The starting design was a 124-residue nanobody (VHH) that sat against a largely helical surface of its target, using all three CDRs. The target was a large polyvalent protein associated domain-containing protein from Acetobacteraceae, possibly just one domain of it. Every structure and outcome here came from computation, and none from experiment.

Target sequence: MAQEAEMEAIASLRSDPAWASLIQSDTGDGTIAAKNIRALLKTSFPETKFSVRKLHYGTLKVTWEAGPTRDAVCAVTSRFASGTYDAHTDCHGSCLTPWMRVFGHADHIFLSRG

Starting nanobody, numbered sequentially rather than by an antibody scheme: EVQLVESGGGLVQPGGSLRLSCAASGFSILSVFGIGWVRRAPGKGEELVARIDPAINITSYADSVKGRFTISADISKNTAYLQMNSLRVEDTAVYYCAKGDPGYGFLLGLIDYWGQGTLVTVSS

The two are predicted to dock like this:
């Protein structure tokens, strides 16, 4: 029952033209998530230059100067961050959302506004 | 105690305009992947009319309303709006504000919460 809803959400996200420009991959190392975050941030804040760097496996750092608030950027990036939701405590096996399964994830995404 | 309260419905002549409001409480519209409008015409099923992801300001519309309806959000008022222009008799329906479940998108079969609805009647 819950599996059926998850599979339906995944299929809908894969075919939704709103997200056609994003890369689809079920990976957690952060590489694909970083690319998608850059694309969404460019769409959301076209006047702001962002650096999206993979620090190591599953950890990203997003930096920018002036422009959007940390909360506004977090509203974009948090959909990719599995570590914000404590998967080790709350779930056995997979705790990833359908968004993360389609567009990738990282364990942690740190934000720094200079 | 999530609540979605619709307003702005009414009776209007074809070609007229209405603006629907959906005041959200119990959650921030910035923290969900989608908030939007579903309508149910008499004797018909549900149709996703419009949705917005307020965090990234991405919108989508049903083909039947493209170019006539505009969805928007005011984060500071925690409110979504649907501007309906060039209304037609076939737009007559009860319009429900709806929110999706974070991470699942905005999908008719997976809507988390519905408002009570506001009636829009387009008639001569």
């Amino acid at each position: 029952m819950a599996q059926e809803a998850e599979m339906e959400a995944i299929a809908s996200l894969r075919s939704d033209p709103a997200w056609a420009s994003l890369i689809q991959s079920d990976t957690g190392d952060g590489t694909i998530a970083a690319k998608n975050i850059r694309a969404l941030l460019k769409t959301s804040f076209p006047e702001t230059k962002f650096s999206v760097r993979k620090l190591h496996y599953g950890t990203l750092k997003v930096t920018w100067e002036a422009g959007p608030t940390r909360d506004a950027v977090c509203a974009v990036t948090s959909r990719f961050a599995s570590g914000t939701y404590d998967a080790h405590t709350d779930c056995h096996g997979s705790c990833l959302t359908p968004w993360m399964r389609v567009f990738g994830h990282a364990d942690h995404i740190f934000l720094s506004r200079g | 105690e999530v609540q979605l309260v619709e307003s702005g419905g009414g009776l209007v002549q074809p070609g007229g305009s209405l603006r629907l409001s959906c005041a959200a409480s119990g959650f921030s519209i910035l923290s969900v992947f989608g908030i939007g409008w579903v309508r149910r015409a008499p004797g018909k099923g549900e149709e996703l009319v419009a949705r917005i992801d307020p965090a990234i300001n991405i919108t989508s519309y049903a083909d039947s309303v493209k170019g006539r309806f505009t969805i928007s959000a005011d984060i500071s008022k925690n409110t979504a709006y649907l501007q309906m222009n060039s209304l037609r008799v076939e737009d007559t329906a009860v319009y429900y504000c709806a929110k999706g479940d974070p991470g699942y998108g905005f999908l008719l079969g997976l809507i988390d919460y519905w408002g009570q609805g506001t009636l829009v009647t387009v008639s001569s």

In the binder's CDR1, L30 lay against target A75, and F33 against target R79 and W99. CDR2 made salt bridges from R51 to target D16 and from D53 to target R79, while its A55, I56 and I58 covered a patch formed by target W19, A75 and V76. In CDR3, G103 shared a backbone hydrogen bond with target W99, and Y104, L107 and L110 lined the target's N-terminal helix. Each mutant was made from the running best and compared with it.

The first replacement was I56V, at a CDR2 isoleucine that touched target W19 and V76. With it, the binder's engagement with the target was predicted to be enhanced, and the mutant became the running best. Valine kept both contacts and added target L40, so the shorter branched side chain probably settled better into this hydrophobic pocket.

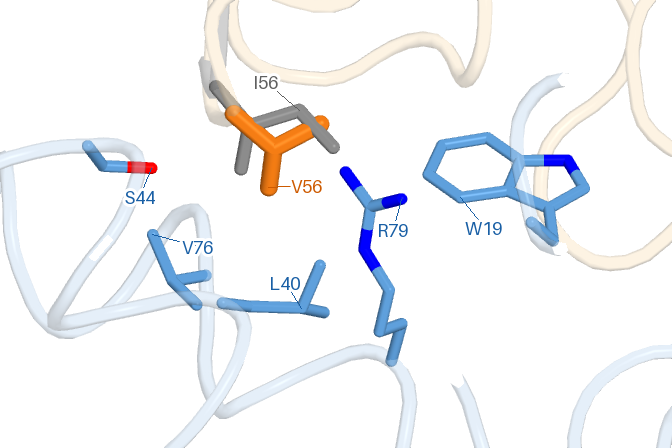
I56V, with the old side chain in gray, the new one in orange, and target W19, L40, S44, V76 and R79 in blue. These views use one predicted model apiece and draw its polar contacts as dashes; some don't hold up in repeat predictions, and the text doesn't count them.

G103L put a side chain on the CDR3 glycine whose backbone bonded to that of target W99. Edited this way, the binder was expected to bind less strongly. Leucine touched target T97, but the hydrogen bond disappeared and binder L107, L108 and L110 rearranged their contacts on the N-terminal helix. The loop may have shifted to make room.

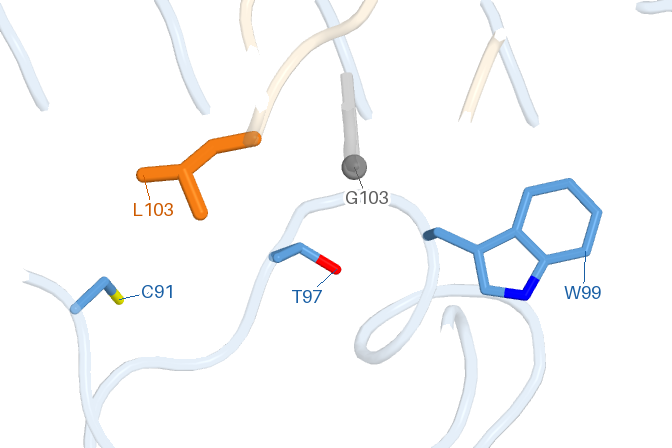
G103L beside target C91, T97 and W99.

L30F enlarged the CDR1 leucine resting on target A75. Its computed effect was to weaken the interaction. The ring reached target A72 as well as A75, but binder V32 took over from F33 against target R79, and binder G103 lost its bond to target W99. The extra bulk seemed to disturb the fit beyond its own site.

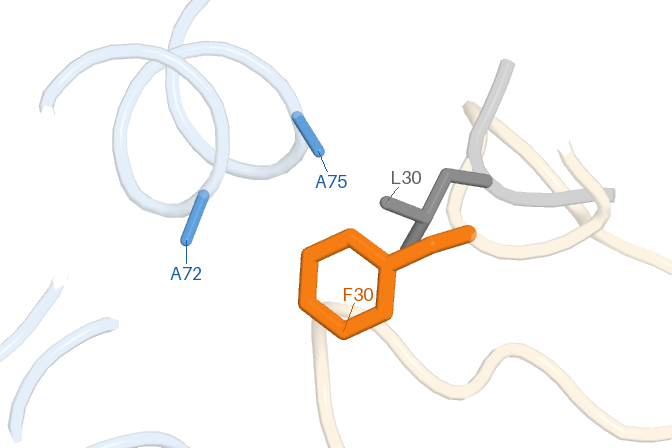
L30F near target A72 and A75.

V56F exchanged the valine lying among target W19, L40 and V76 for an aromatic residue. Modelling suggested that this left affinity far lower than before. The binder could not be placed reliably, so there were no new contacts to read, but a phenyl ring was plausibly too large for the pocket.

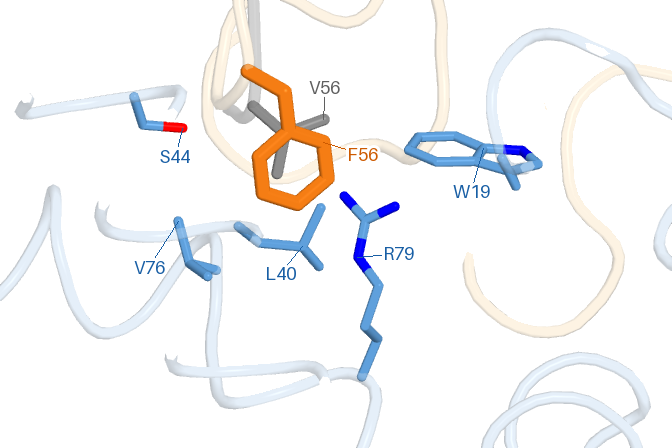
V56F with target W19, L40, S44, V76 and R79.

R51N replaced the CDR2 arginine that paired with target D16. On the prediction, I'd call it a loser for binding. Asparagine made no lasting contact with the target; being short and neutral, it presumably could neither reach the carboxylate nor complement its charge.

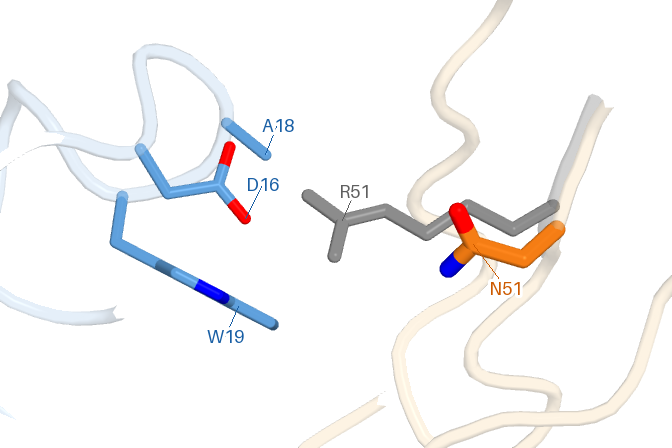
R51N opposite target D16, A18 and W19.

D53P changed the CDR2 aspartate that formed a salt bridge with target R79. Once the binder took it on, predicted engagement was severely impaired. Proline leaned on target W19, binder L30 picked up target A72, and binder L107 let go of target E8. Losing the charge pair was the likely cost, perhaps compounded by proline's constraint on the backbone.

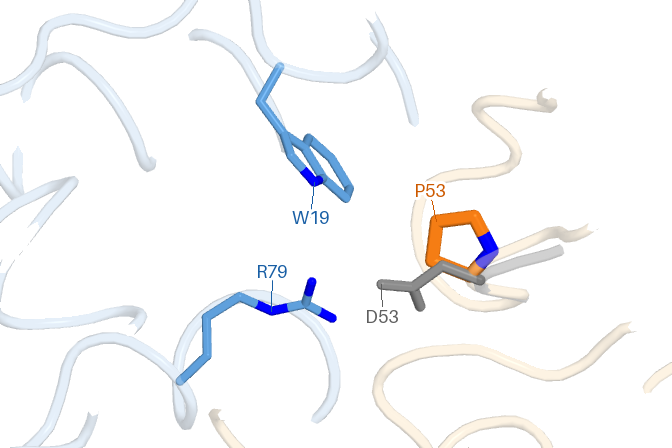
D53P with target W19 and R79.

L107V shortened a CDR3 leucine that, in the running best, touched target E8 and A9. This mutant was predicted to bind more strongly, and the replacement was carried forward with I56V. Valine met target E8 and S12, and binder L110 also gained a contact with E8. A more compact side chain may have let the loop lie closer along the helix.

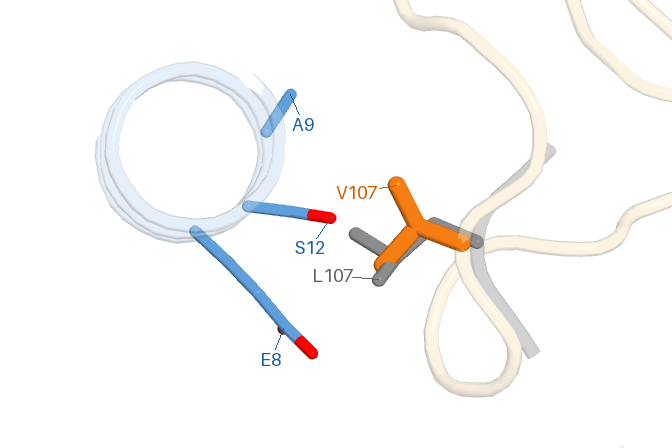
L107V against target E8, A9 and S12.

G103R introduced arginine at the glycine hydrogen-bonded to target W99. Its modelled effect was to leave the strength of the interaction about the same, and it was not kept. The W99 bond was lost, but arginine bonded to the backbone of target L96 and touched T97. That substitute bond, which leucine had not made, may have offset the loss.

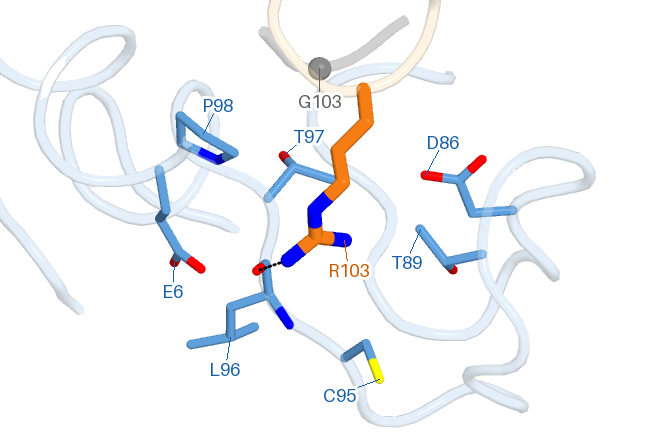
G103R among target E6, D86, T89, C95, L96, T97 and P98.

F33G removed the CDR1 ring that lay against target R79 and W99. The model put affinity roughly where it had been, and the running best kept F33. Glycine only grazed R79, while the backbone of binder A55 gained a hydrogen bond to target S44. Either the ring contributed little or the new bond made up for it.

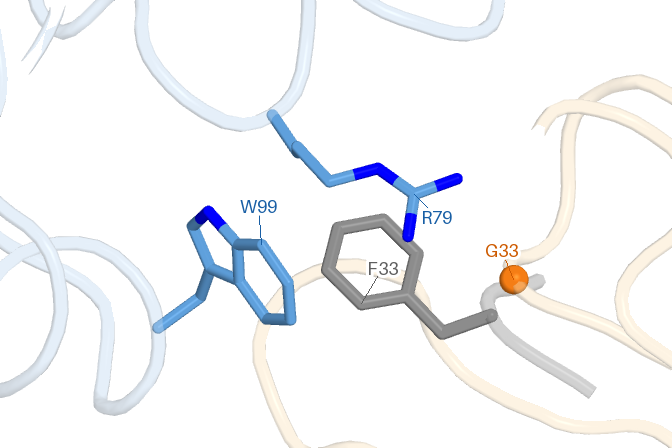
F33G beside target R79 and W99.

P102T altered a CDR3 proline with no consistent target contact. I'd count it a loss for predicted binding. Threonine found no partner either, although the bond from binder A55 to target S44 appeared here too. The contacts did not explain the result; proline may have helped hold the loop's shape.

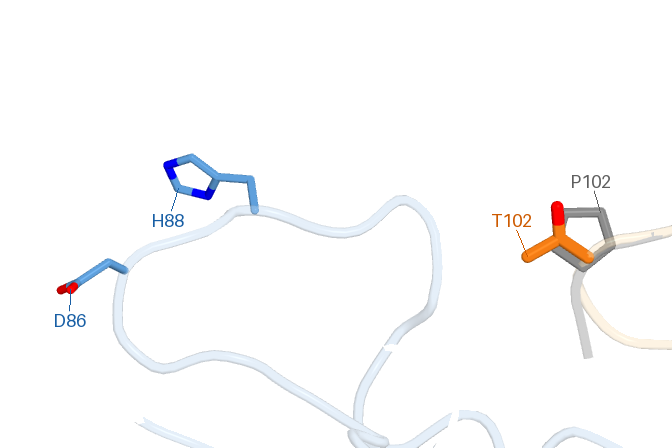
P102T near target D86 and H88.

A55G took the methyl group from the CDR2 alanine resting on target A75. With this replacement, engagement was expected to be impaired. Glycine merely brushed target S44, A72, A75, V76 and R79, suggesting that a small, snug contact had given way to a looser fit.

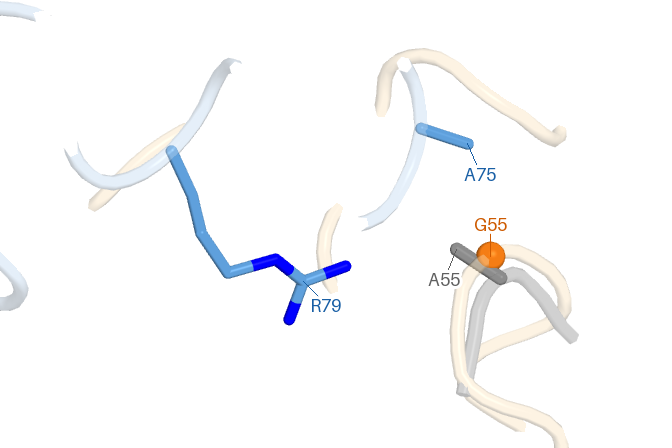
A55G with target A75 and R79.

V56M put a longer, flexible side chain where valine touched target W19, L40 and V76. So edited, the binder was computed to bind far less strongly. Methionine retained those neighbours and reached target R79, but binder Y104 lost target A5 and binder L110 lost target E8. As with isoleucine and phenylalanine, the pocket appeared to prefer something smaller, and overfilling it may have displaced CDR3.

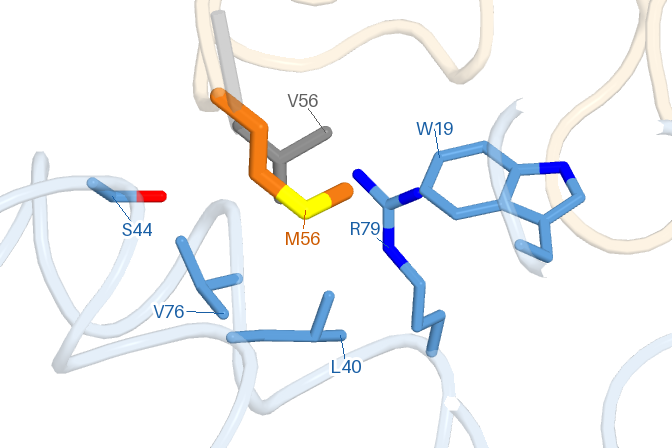
V56M among target W19, L40, S44, V76 and R79.

R51N was then tried with V107 in place, again replacing the partner of target D16. In the prediction, it weakened the interaction. Asparagine had no stable contact, and binder Y104, V107 and L110 lost touch with target A5, S12 and E8, respectively. The salt bridge thus seemed to matter in both backgrounds.

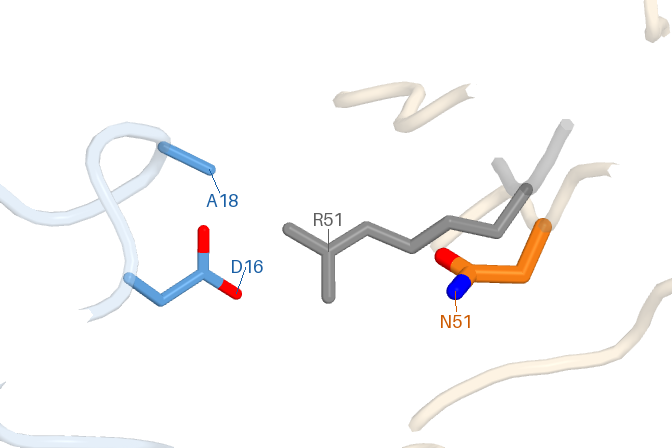
R51N near target D16 and A18.

S31Q lengthened a CDR1 serine that had no regular contact with the target. The model suggested that affinity stayed about where it was, and the replacement was not carried forward. Glutamine formed no steady contact either, as would be expected of a position outside the interface.

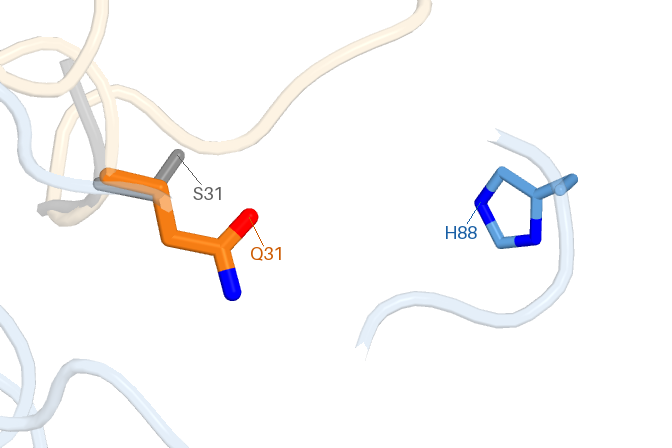
S31Q with target H88.

I58V trimmed the CDR2 isoleucine lying on target W19. I'd call it neutral for predicted binding, and the running best kept I58. Valine still touched W19, so the extra methyl group apparently added little.

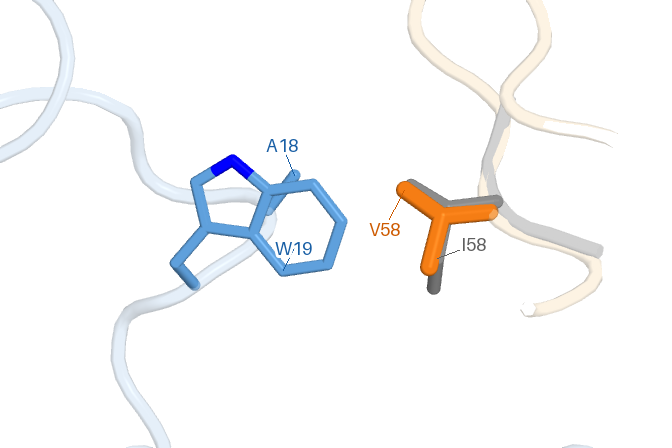
I58V beside target A18 and W19.

D101N neutralised a CDR3 aspartate that made no persistent target contact. When the binder took it on, modelled engagement was enhanced, and this mutant became the running best. Asparagine also lacked a target partner, while binder V56 gained a contact with target R79. The contacts offered little explanation. Removing the charge may have changed the loop's conformation or eased longer-range repulsion from acidic target residues.

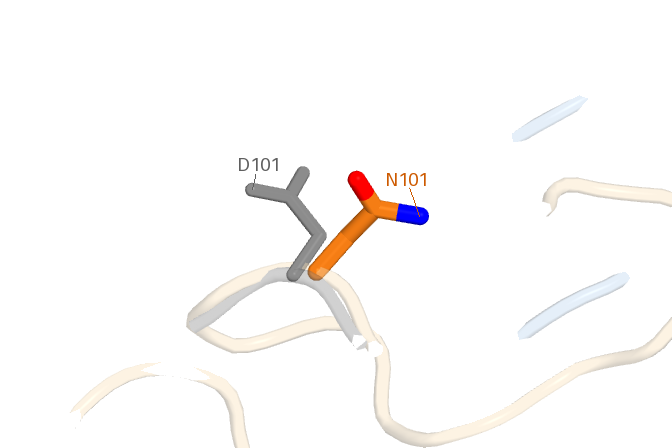
D101N, with no target residue close enough to be drawn.

Y104K replaced the CDR3 tyrosine that spanned target A5, E6, A9 and P98. The edited binder was predicted to bind less strongly. Lysine held only A9 and P98; elsewhere, binder P102 met target H88 and binder V56 lost target R79. A broad ring probably covered this surface better than a narrow charged chain, even with a glutamate nearby.

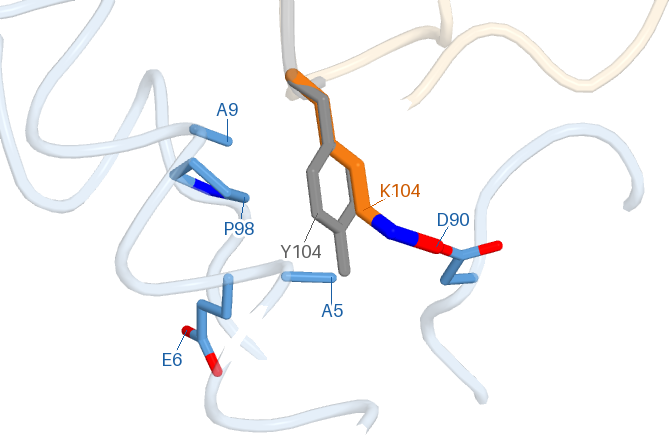
Y104K among target A5, E6, A9, D90 and P98.

A55H placed an imidazole at the alanine touching target A75. According to the model, it left affinity far lower than before. No dependable bound arrangement emerged from which to read contacts. Taken with the glycine result, this suggested a site that rewarded a methyl group but had little room for more.

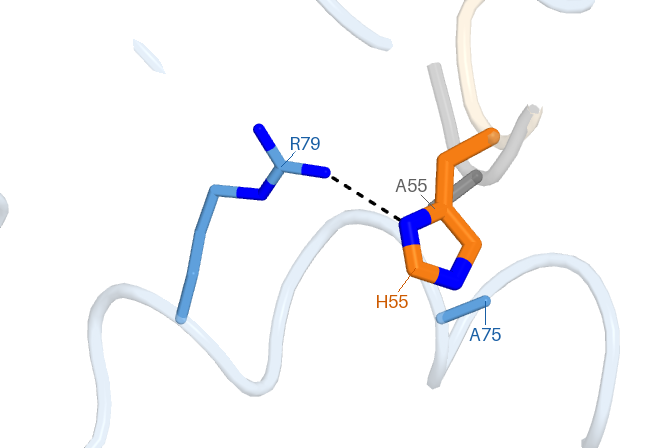
A55H with target A75 and R79.

The best design overall was I56V/D101N/L107V. It was predicted to bind far better than the start, and its interface was modelled with confidence.

Its sequence: EVQLVESGGGLVQPGGSLRLSCAASGFSILSVFGIGWVRRAPGKGEELVARIDPAVNITSYADSVKGRFTISADISKNTAYLQMNSLRVEDTAVYYCAKGNPGYGFVLGLIDYWGQGTLVTVSS

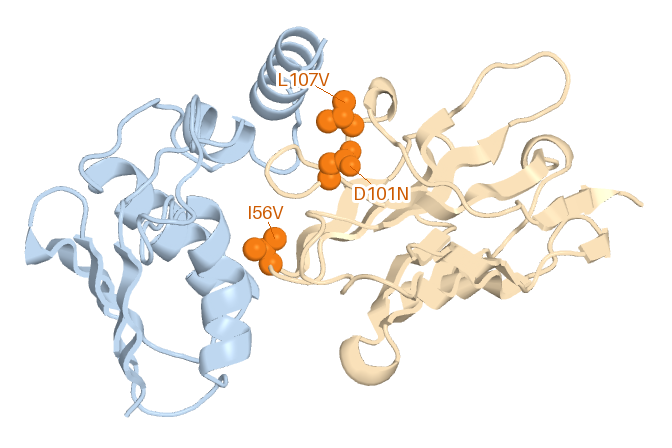
The whole final complex, with the target in pale blue, the binder in pale orange and the side chains changed by I56V/D101N/L107V as orange spheres.

The predictions favored a closely fitted CDR2 with two charge pairs: binder R51 to target D16, and binder D53 to target R79. Among the residues tried, they preferred alanine at binder position 55, against target A75, and valine at 56, in the pocket of target W19, L40 and V76. Isoleucine and valine served about equally at 58. In CDR3 they favored neutral asparagine at 101, proline at 102, and aromatic tyrosine at 104 and compact valine at 107 along the target's N-terminal helix. Position 103 did best with a hydrogen bond to the target backbone, whether from glycine or arginine. CDR1 tolerated the replacements made at 31 and 33.

The predictions argued most strongly against bulk at binder positions 55 and 56, and against proline in place of D53. They also disfavored giving up the R51 salt bridge, stripping 55 to glycine, or placing phenylalanine at 30, threonine at 102, leucine at 103 or lysine at 104. On this surface, a side chain of fitting size appeared to count for more than one that reached additional neighbours.